# Nanobody mutations against dTDP-fucosamine acetyltransferase

The nanobody covered a surface of dTDP-fucosamine acetyltransferase made up of a helix end and its adjoining loop, part of a second helix, several strands and the C-terminal tail. All structures and binding effects described here were computed, and none is an experimental finding.

Target sequence: MKSVIVRPFENSDLADAAAALVDVHATDGYPVEGVDEPETWLRSADVIAAWVGEVDGAVVGHVAIMRPHGEDAVSLWMQQSGDKEDQIAVLARLFVVKSARKHAVGERLMQAAMSYAEEHGLRLVLDVMTKDIAAMRLYERLGWREIGQAPHHYGSGQSIDAVCYVAPSS

Starting nanobody: QVQLQESGGGLVQAGGSLRLSCAASGSITSSAIWTWYRQAPGKQREWVATMQPDGRKNYASSVEGRFTLSRDNAKNTVYLQMNSLKPEDTAVYYCNLEDGRKFYWGQGTQVTVSS

Co-folded model of the target and the binder:
Amino acid sequence: MKSVIVRPFENSDLADAAAALVDVHATDGYPVEGVDEPETWLRSADVIAAWVGEVDGAVVGHVAIMRPHGEDAVSLWMQQSGDKEDQIAVLARLFVVKSARKHAVGERLMQAAMSYAEEHGLRLVLDVMTKDIAAMRLYERLGWREIGQAPHHYGSGQSIDAVCYVAPSS
Amino acid sequence: QVQLQESGGGLVQAGGSLRLSCAASGSITSSAIWTWYRQAPGKQREWVATMQPDGRKNYASSVEGRFTLSRDNAKNTVYLQMNSLKPEDTAVYYCNLEDGRKFYWGQGTQVTVSS
């Protein structure tokens, strides 16, 4: 019975997406910033577009495309390509609850975001913690290229090692 | 299917020069973007230089003024002329090609600069 759907995020999804984020934090420690305000974390003025993944009608995953706001992946790509900041978007806030990871929800969320970026003339970049081997393998399988490494900064001056990637362009 | 082959690496004294080549087999489009990266043992991969389809070139600050990109479109080949080499330039140099919504990587060529 096929029941996996990826679709645009709607405001009515916010509570369910926040609940899924709390579950992911409990199992994986993502986001490293914590989940004290999960709906606030998901709602940002910098969000260009977002998607949810559903399994059997339940929201189990999310991804967003964000306007740049000083990320190292953006700076690295601008240096290497000569692209302007308004040609670049950040893929972020990709998560899937542990129980749903066998359904390729993360890959389908990524494909939806990549298709949107292609249609809108945006080059996607992201960072990912080096400890997240599964995510790095997913990005490489989807054709993304490593463009450098930079620490991911969070909290009050904390950081963790991360790798930056760029998506192939259309 | 495109395959890349780097060549021209080797051992050179500080102050010396090398020219690296990266040749693509197969068909590539006029929109191809060529990038050189390098990686020293125990260090992160570092961007070196990019050649855009229109001939614009960008260089990392650590190599600007010393390294020069050029290309021969008839041979589907990009060149990296490396002058005034320093021990810090010691690394495996990798060629990357973006074309047709894909990235292609070469196997790398070793450059070793002795003091």

Numbering is sequential along each chain and follows no antibody scheme. Residues belong to the nanobody unless assigned to the target. Each variant was built from and compared with the reference, the best design up to that point.

1. Asn58Met changed a CDR2 residue that grazed target Gln79 to Gly82, and Arg101Leu changed a CDR3 residue that formed a salt bridge with target Glu118 and lay against target Ser170. All told, the variant was predicted to bind more strongly, and it became the reference. Met58 rested on target Ser81 and Gly82, and Leu101 on target Glu118, Ser169 and Ser170. The added packing may have outweighed the lost salt bridge, though neither mutation was tested alone.

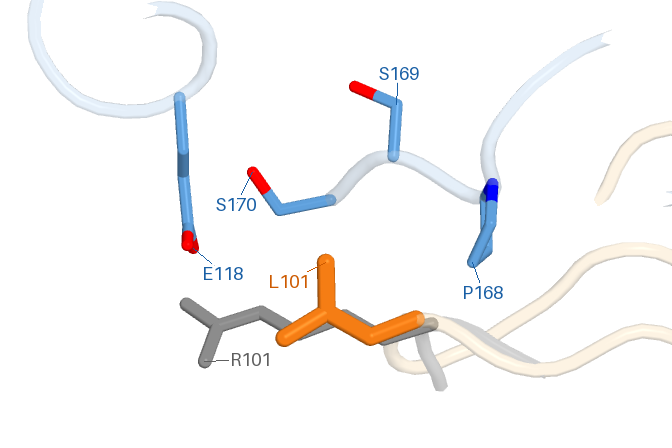
Arg101Leu beside target Glu118, Pro168, Ser169 and Ser170, with the old side chain gray, the new one orange and target residues blue. The close-ups each come from a single predicted structure, whose polar contacts are dashed; the text goes by what most predictions agree on, which may be fewer bonds.

2. Glu98Tyr and Phe103Ile both lay in CDR3. Glu98 had formed a salt bridge with target Arg123 and a hydrogen bond to the backbone of target Ser169, while Phe103 had covered target Trp144, Arg145, Val166, Ala167 and Pro168. Set against the reference, the variant was a far weaker predicted binder. It could not be placed reliably, perhaps because a charge pair and a broad aromatic contact were removed together.

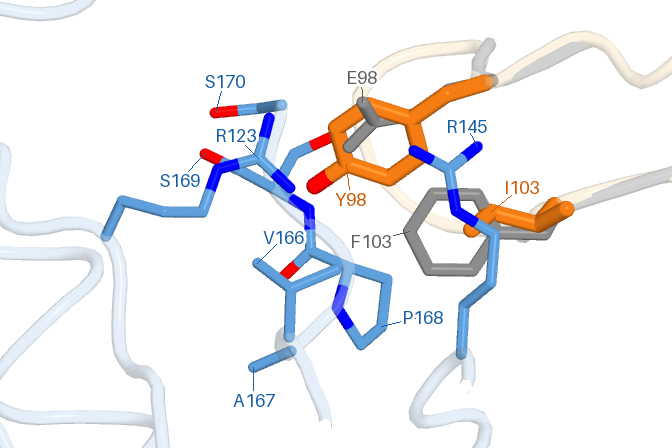
Phe103Ile and Glu98Tyr, laid onto the reference pose, with target Arg123, Arg145 and Val166 to Ser170.

3. Thr50Ser shortened a CDR2 residue that hydrogen-bonded to the backbone of target Gln80. The mutation greatly impaired predicted binding. Serine kept the bond, but Met58 lost its packing against target Ser81, as did Leu101 against target Glu118. The threonine methyl group may therefore have helped seat the wider interface.

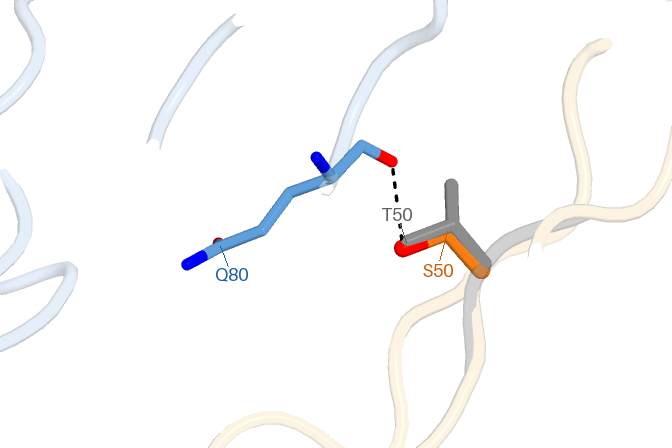
Thr50Ser with target Gln80.

4. Met58Leu and Leu101Ile altered the residues lying on target Ser81 and Gly82 and on target Glu118, Ser169 and Ser170, respectively. Given these mutations, the model expected much diminished binding. Leu58 retained only target Ser81, Ile101 retained only target Ser170, and Phe103 lost target Val166. The side chains were still hydrophobic, so reach and branching probably mattered.

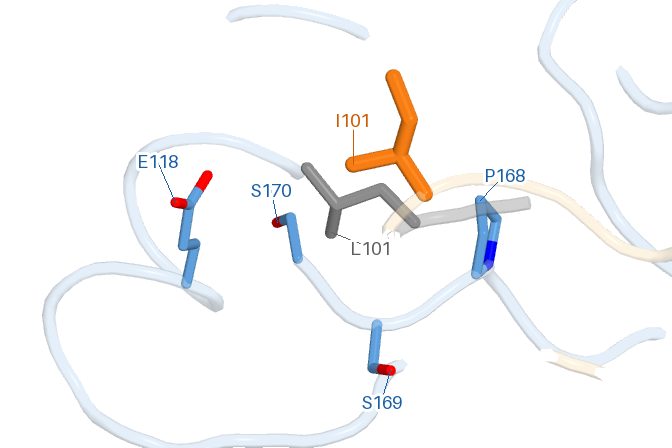
Leu101Ile with target Glu118 and Pro168 to Ser170.

5. Arg56Asn replaced a CDR2 residue that brushed target Ser81 and Gly82, and Glu98Ala removed the carboxylate that engaged target Arg123 and Ser169. Overall, the variant was predicted to bind far more weakly. No dependable pose emerged. Alanine could make neither of the glutamate's polar contacts, a plausible cause, although Arg56Asn may also have contributed.

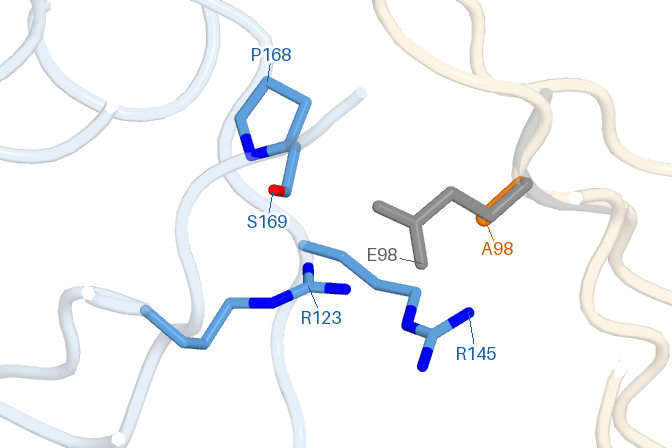
Glu98Ala, laid onto the reference pose, with target Arg123, Arg145, Pro168 and Ser169.

6. Phe103Ile alone removed the ring spanning target Trp144, Arg145 and Val166 to Pro168. Compared with the reference, this was a far weaker binder in the model. Its placement was uncertain, but a smaller, branched side chain probably could not cover the same patch. This mutation could by itself have accounted for the loss in variant 2.

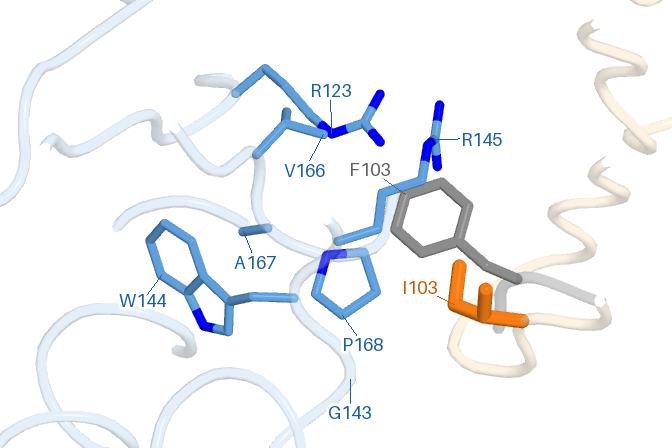
Phe103Ile with target Arg123, Gly143 to Arg145 and Val166 to Pro168.

7. Met58Arg put a charge where methionine had met target Ser81 and Gly82, and Phe103Trp enlarged the ring on the patch around target Arg145 and Pro168. The pair severely impaired computed binding. With no trustworthy pose, the new contacts were unknown, and either the charge or the bulk could have been responsible.

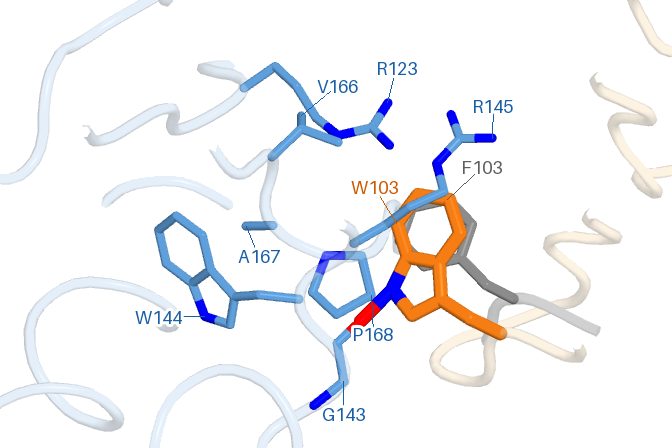
Phe103Trp with target Arg123, Gly143 to Arg145 and Val166 to Pro168.

8. Ser31Asn changed a CDR1 residue with no consistent target contact, and Lys102Arg a CDR3 residue that skimmed target Pro168. With both in place, the model expected improved binding, and both were carried forward. Asn31 just reached target Ser170, while Arg102 still only skimmed target Pro168. These faint contacts did not explain the gain.

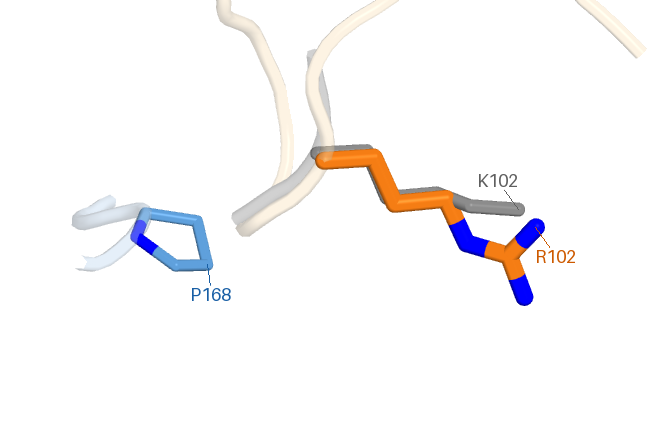
Lys102Arg with target Pro168.

9. Met58Leu was combined with Phe103Trp. In the new reference, Met58 lay against target Gln80, Ser81 and Gly82, and Phe103 still covered target Trp144, Arg145 and Val166 to Pro168. All told, the variant was predicted to bind far more weakly. Leu58 held only target Ser81, and Trp103 traded target Trp144 for target Gly143. Reduced reach at 58, a shifted ring at 103, or both may have spoiled the fit.

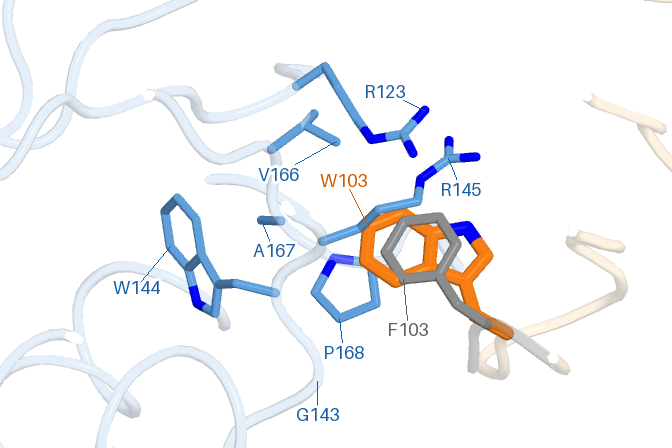
Phe103Trp beside target Arg123, Gly143 to Arg145 and Val166 to Pro168.

10. Glu98His replaced the partner of target Arg123 and Ser169, and Leu101Phe enlarged a residue then resting on target Ser169 and Ser170. Next to the reference, the variant was a much weaker predicted binder. The model did not settle on a pose. Histidine lacks the negative charge needed for the salt bridge, which was a possible cause, but its effect could not be separated from that of Phe101.

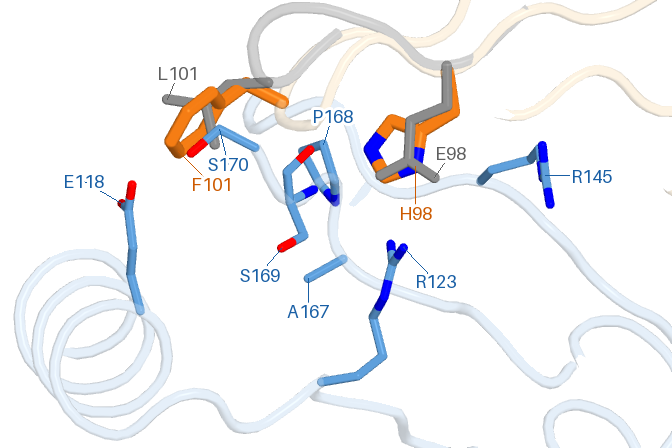
Leu101Phe and Glu98His, laid onto the reference pose, with target Glu118, Arg123, Arg145 and Ala167 to Ser170.

11. Pro53Ser changed a CDR2 residue without lasting target contact, and Met58Asn restored the starting residue where methionine had covered target Gln80 to Gly82. Together they impaired predicted binding. Ser53 made no lasting contact either, and Asn58 only brushed target Gln79 to Gly82. Lost methionine packing was a likely reason, although removing proline could also have loosened the loop.

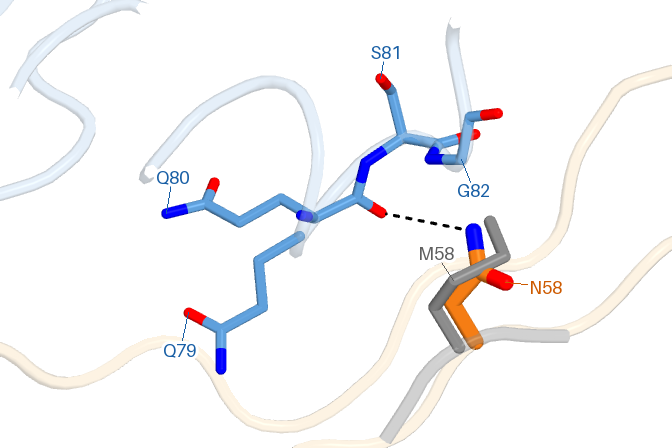
Met58Asn with target Gln79 to Gly82.

12. Arg56Tyr replaced a side chain in light contact with target Ser81 and Gly82. Given this mutation, the model expected sharply diminished binding. Tyr56 had no stable contact with the target, while framework Tyr37 gained packing against target Gln80. These small changes did not account for so large a loss.

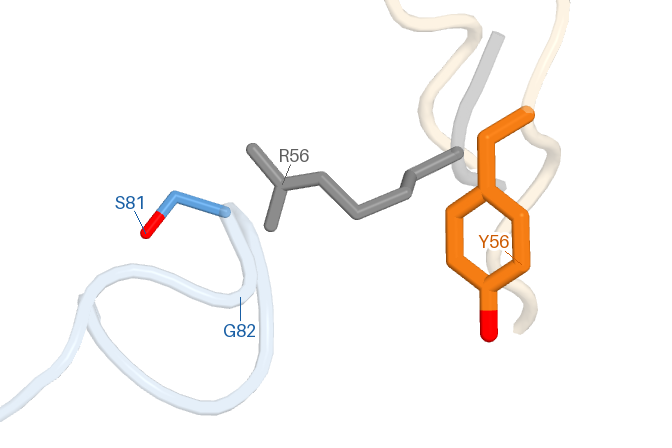
Arg56Tyr with target Ser81 and Gly82.

13. Leu101Tyr changed the residue on target Ser169 and Ser170, and Phe103Gln replaced the ring on target Trp144, Arg145 and Val166 to Pro168. On balance, the variant was modelled as binding far more weakly. Tyr101 hydrogen-bonded to target Glu118 and lay against it and target Pro168 and Ser170. Gln103 hydrogen-bonded to the backbone of target Gly143 and Trp144 but packed only against target Arg145, which gained a salt bridge with Glu98 and lost its hydrogen bond with Asn96. The new polar contacts apparently could not repay the lost aromatic packing, perhaps because polar groups must shed water to pair.

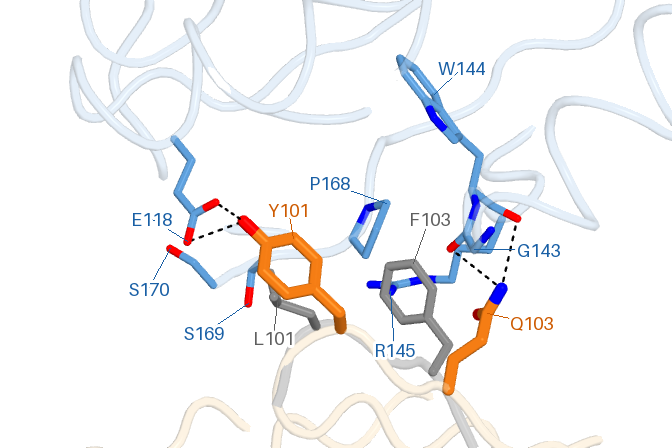
Phe103Gln and Leu101Tyr with target Glu118, Gly143 to Arg145 and Pro168 to Ser170.

14. Asp99Gln neutralized a CDR3 residue that had no regular contact with the target. Set against the reference, the variant was a stronger predicted binder and took its place. Gln99 only grazed target Ser169, but the Leu101 backbone gained a hydrogen bond with the backbone of that serine. The benefit may have been indirect, with CDR3 settling better against the target's tail.

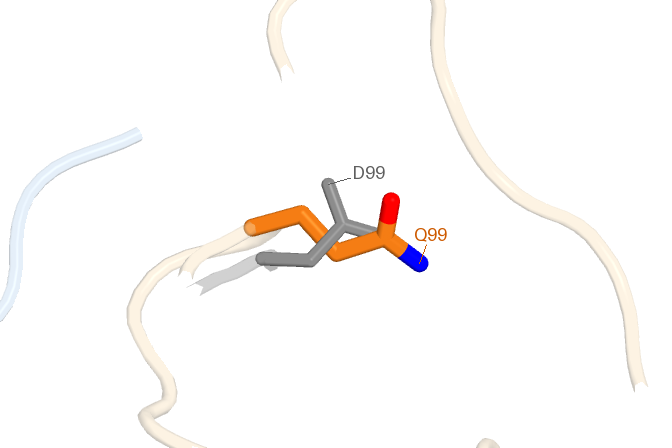
Asp99Gln, with no target residue near enough to be drawn.

15. Leu101Gln changed a residue that lay on target Glu118, Ser169 and Ser170 and made the new backbone bond, while Phe103Asp replaced the ring over the patch around target Arg145 and Pro168. The pair greatly impaired predicted binding. No reliable pose was found. Both positions probably lost useful nonpolar surface, and an acid near target Arg145 apparently did not compensate.

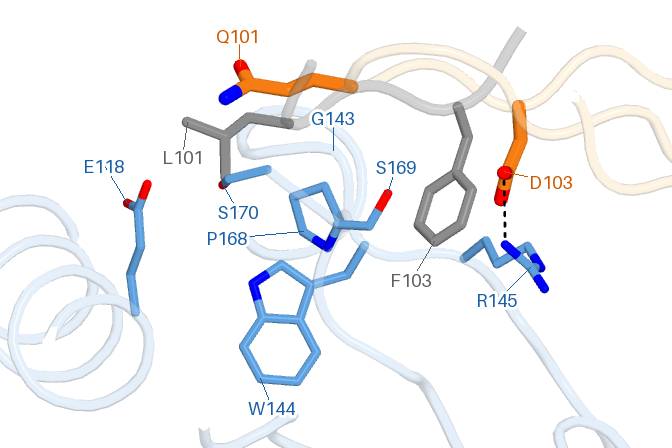
Phe103Asp and Leu101Gln with target Glu118, Gly143 to Arg145 and Pro168 to Ser170.

16. Glu98Ser shortened the residue bonded to target Arg123 and Ser169, and Gly100Lys added a long, charged side chain where CDR3 had skimmed target Ser169 and Ser170. Given both, the model expected much diminished binding. The pose was uncertain. Loss of the salt bridge, loss of glycine's flexibility or the added positive charge could each have contributed.

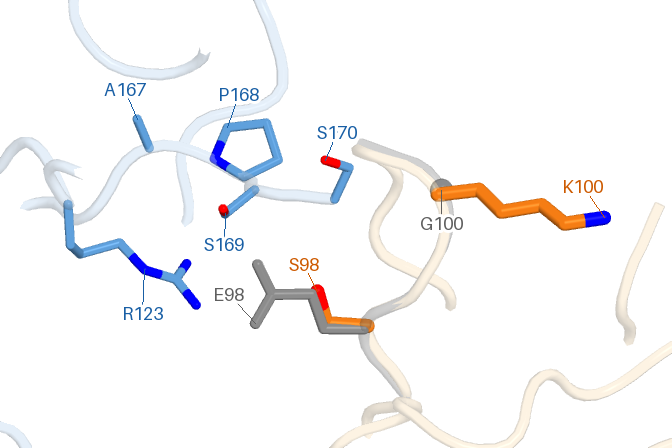
Glu98Ser and Gly100Lys, laid onto the reference pose, with target Arg123 and Ala167 to Ser170.

The best design was variant 14, which carried Ser31Asn, Asn58Met, Asp99Gln, Arg101Leu and Lys102Arg. It was predicted to bind far better than the starting nanobody, and its interface was modelled with confidence.

Final nanobody: QVQLQESGGGLVQAGGSLRLSCAASGSITSNAIWTWYRQAPGKQREWVATMQPDGRKMYASSVEGRFTLSRDNAKNTVYLQMNSLKPEDTAVYYCNLEQGLRFYWGQGTQVTVSS

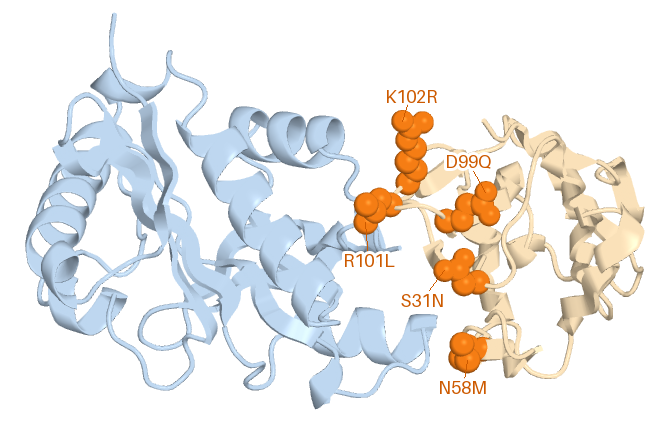
The final complex, with the target pale blue, the nanobody pale orange and side chains that differ from the start as orange spheres.

The predictions favored phenylalanine at 103, spread across target Trp144, Arg145 and Val166 to Pro168, and threonine at 50, bonded to the backbone of target Gln80. They also favored glutamate at 98 opposite target Arg123, a long, flexible methionine at 58 on target Ser81 and Gly82, and leucine at 101 along the target's tail, although these three positions were never mutated alone. At the rim, they preferred Arg56, Gln99 and the pairing of Asn31 with Arg102.

The rest of the interface was never varied. Tyr37, Asn96 and Trp105 surrounded target Arg145, Gln44 bonded to target Gln149, and Tyr37, Trp47 and Gln52 met the target's helix end at Gln79 to Ser81.

The predictions argued against removing the acid at 98, trimming Thr50, or putting an aliphatic, polar or larger side chain at 103. Variants carrying leucine, arginine or asparagine at 58, or isoleucine, glutamine or an aromatic residue at 101, also fared worse, always alongside a second mutation. Overall, the model favored keeping closely fitted packing over trading it for extra side-chain hydrogen bonds.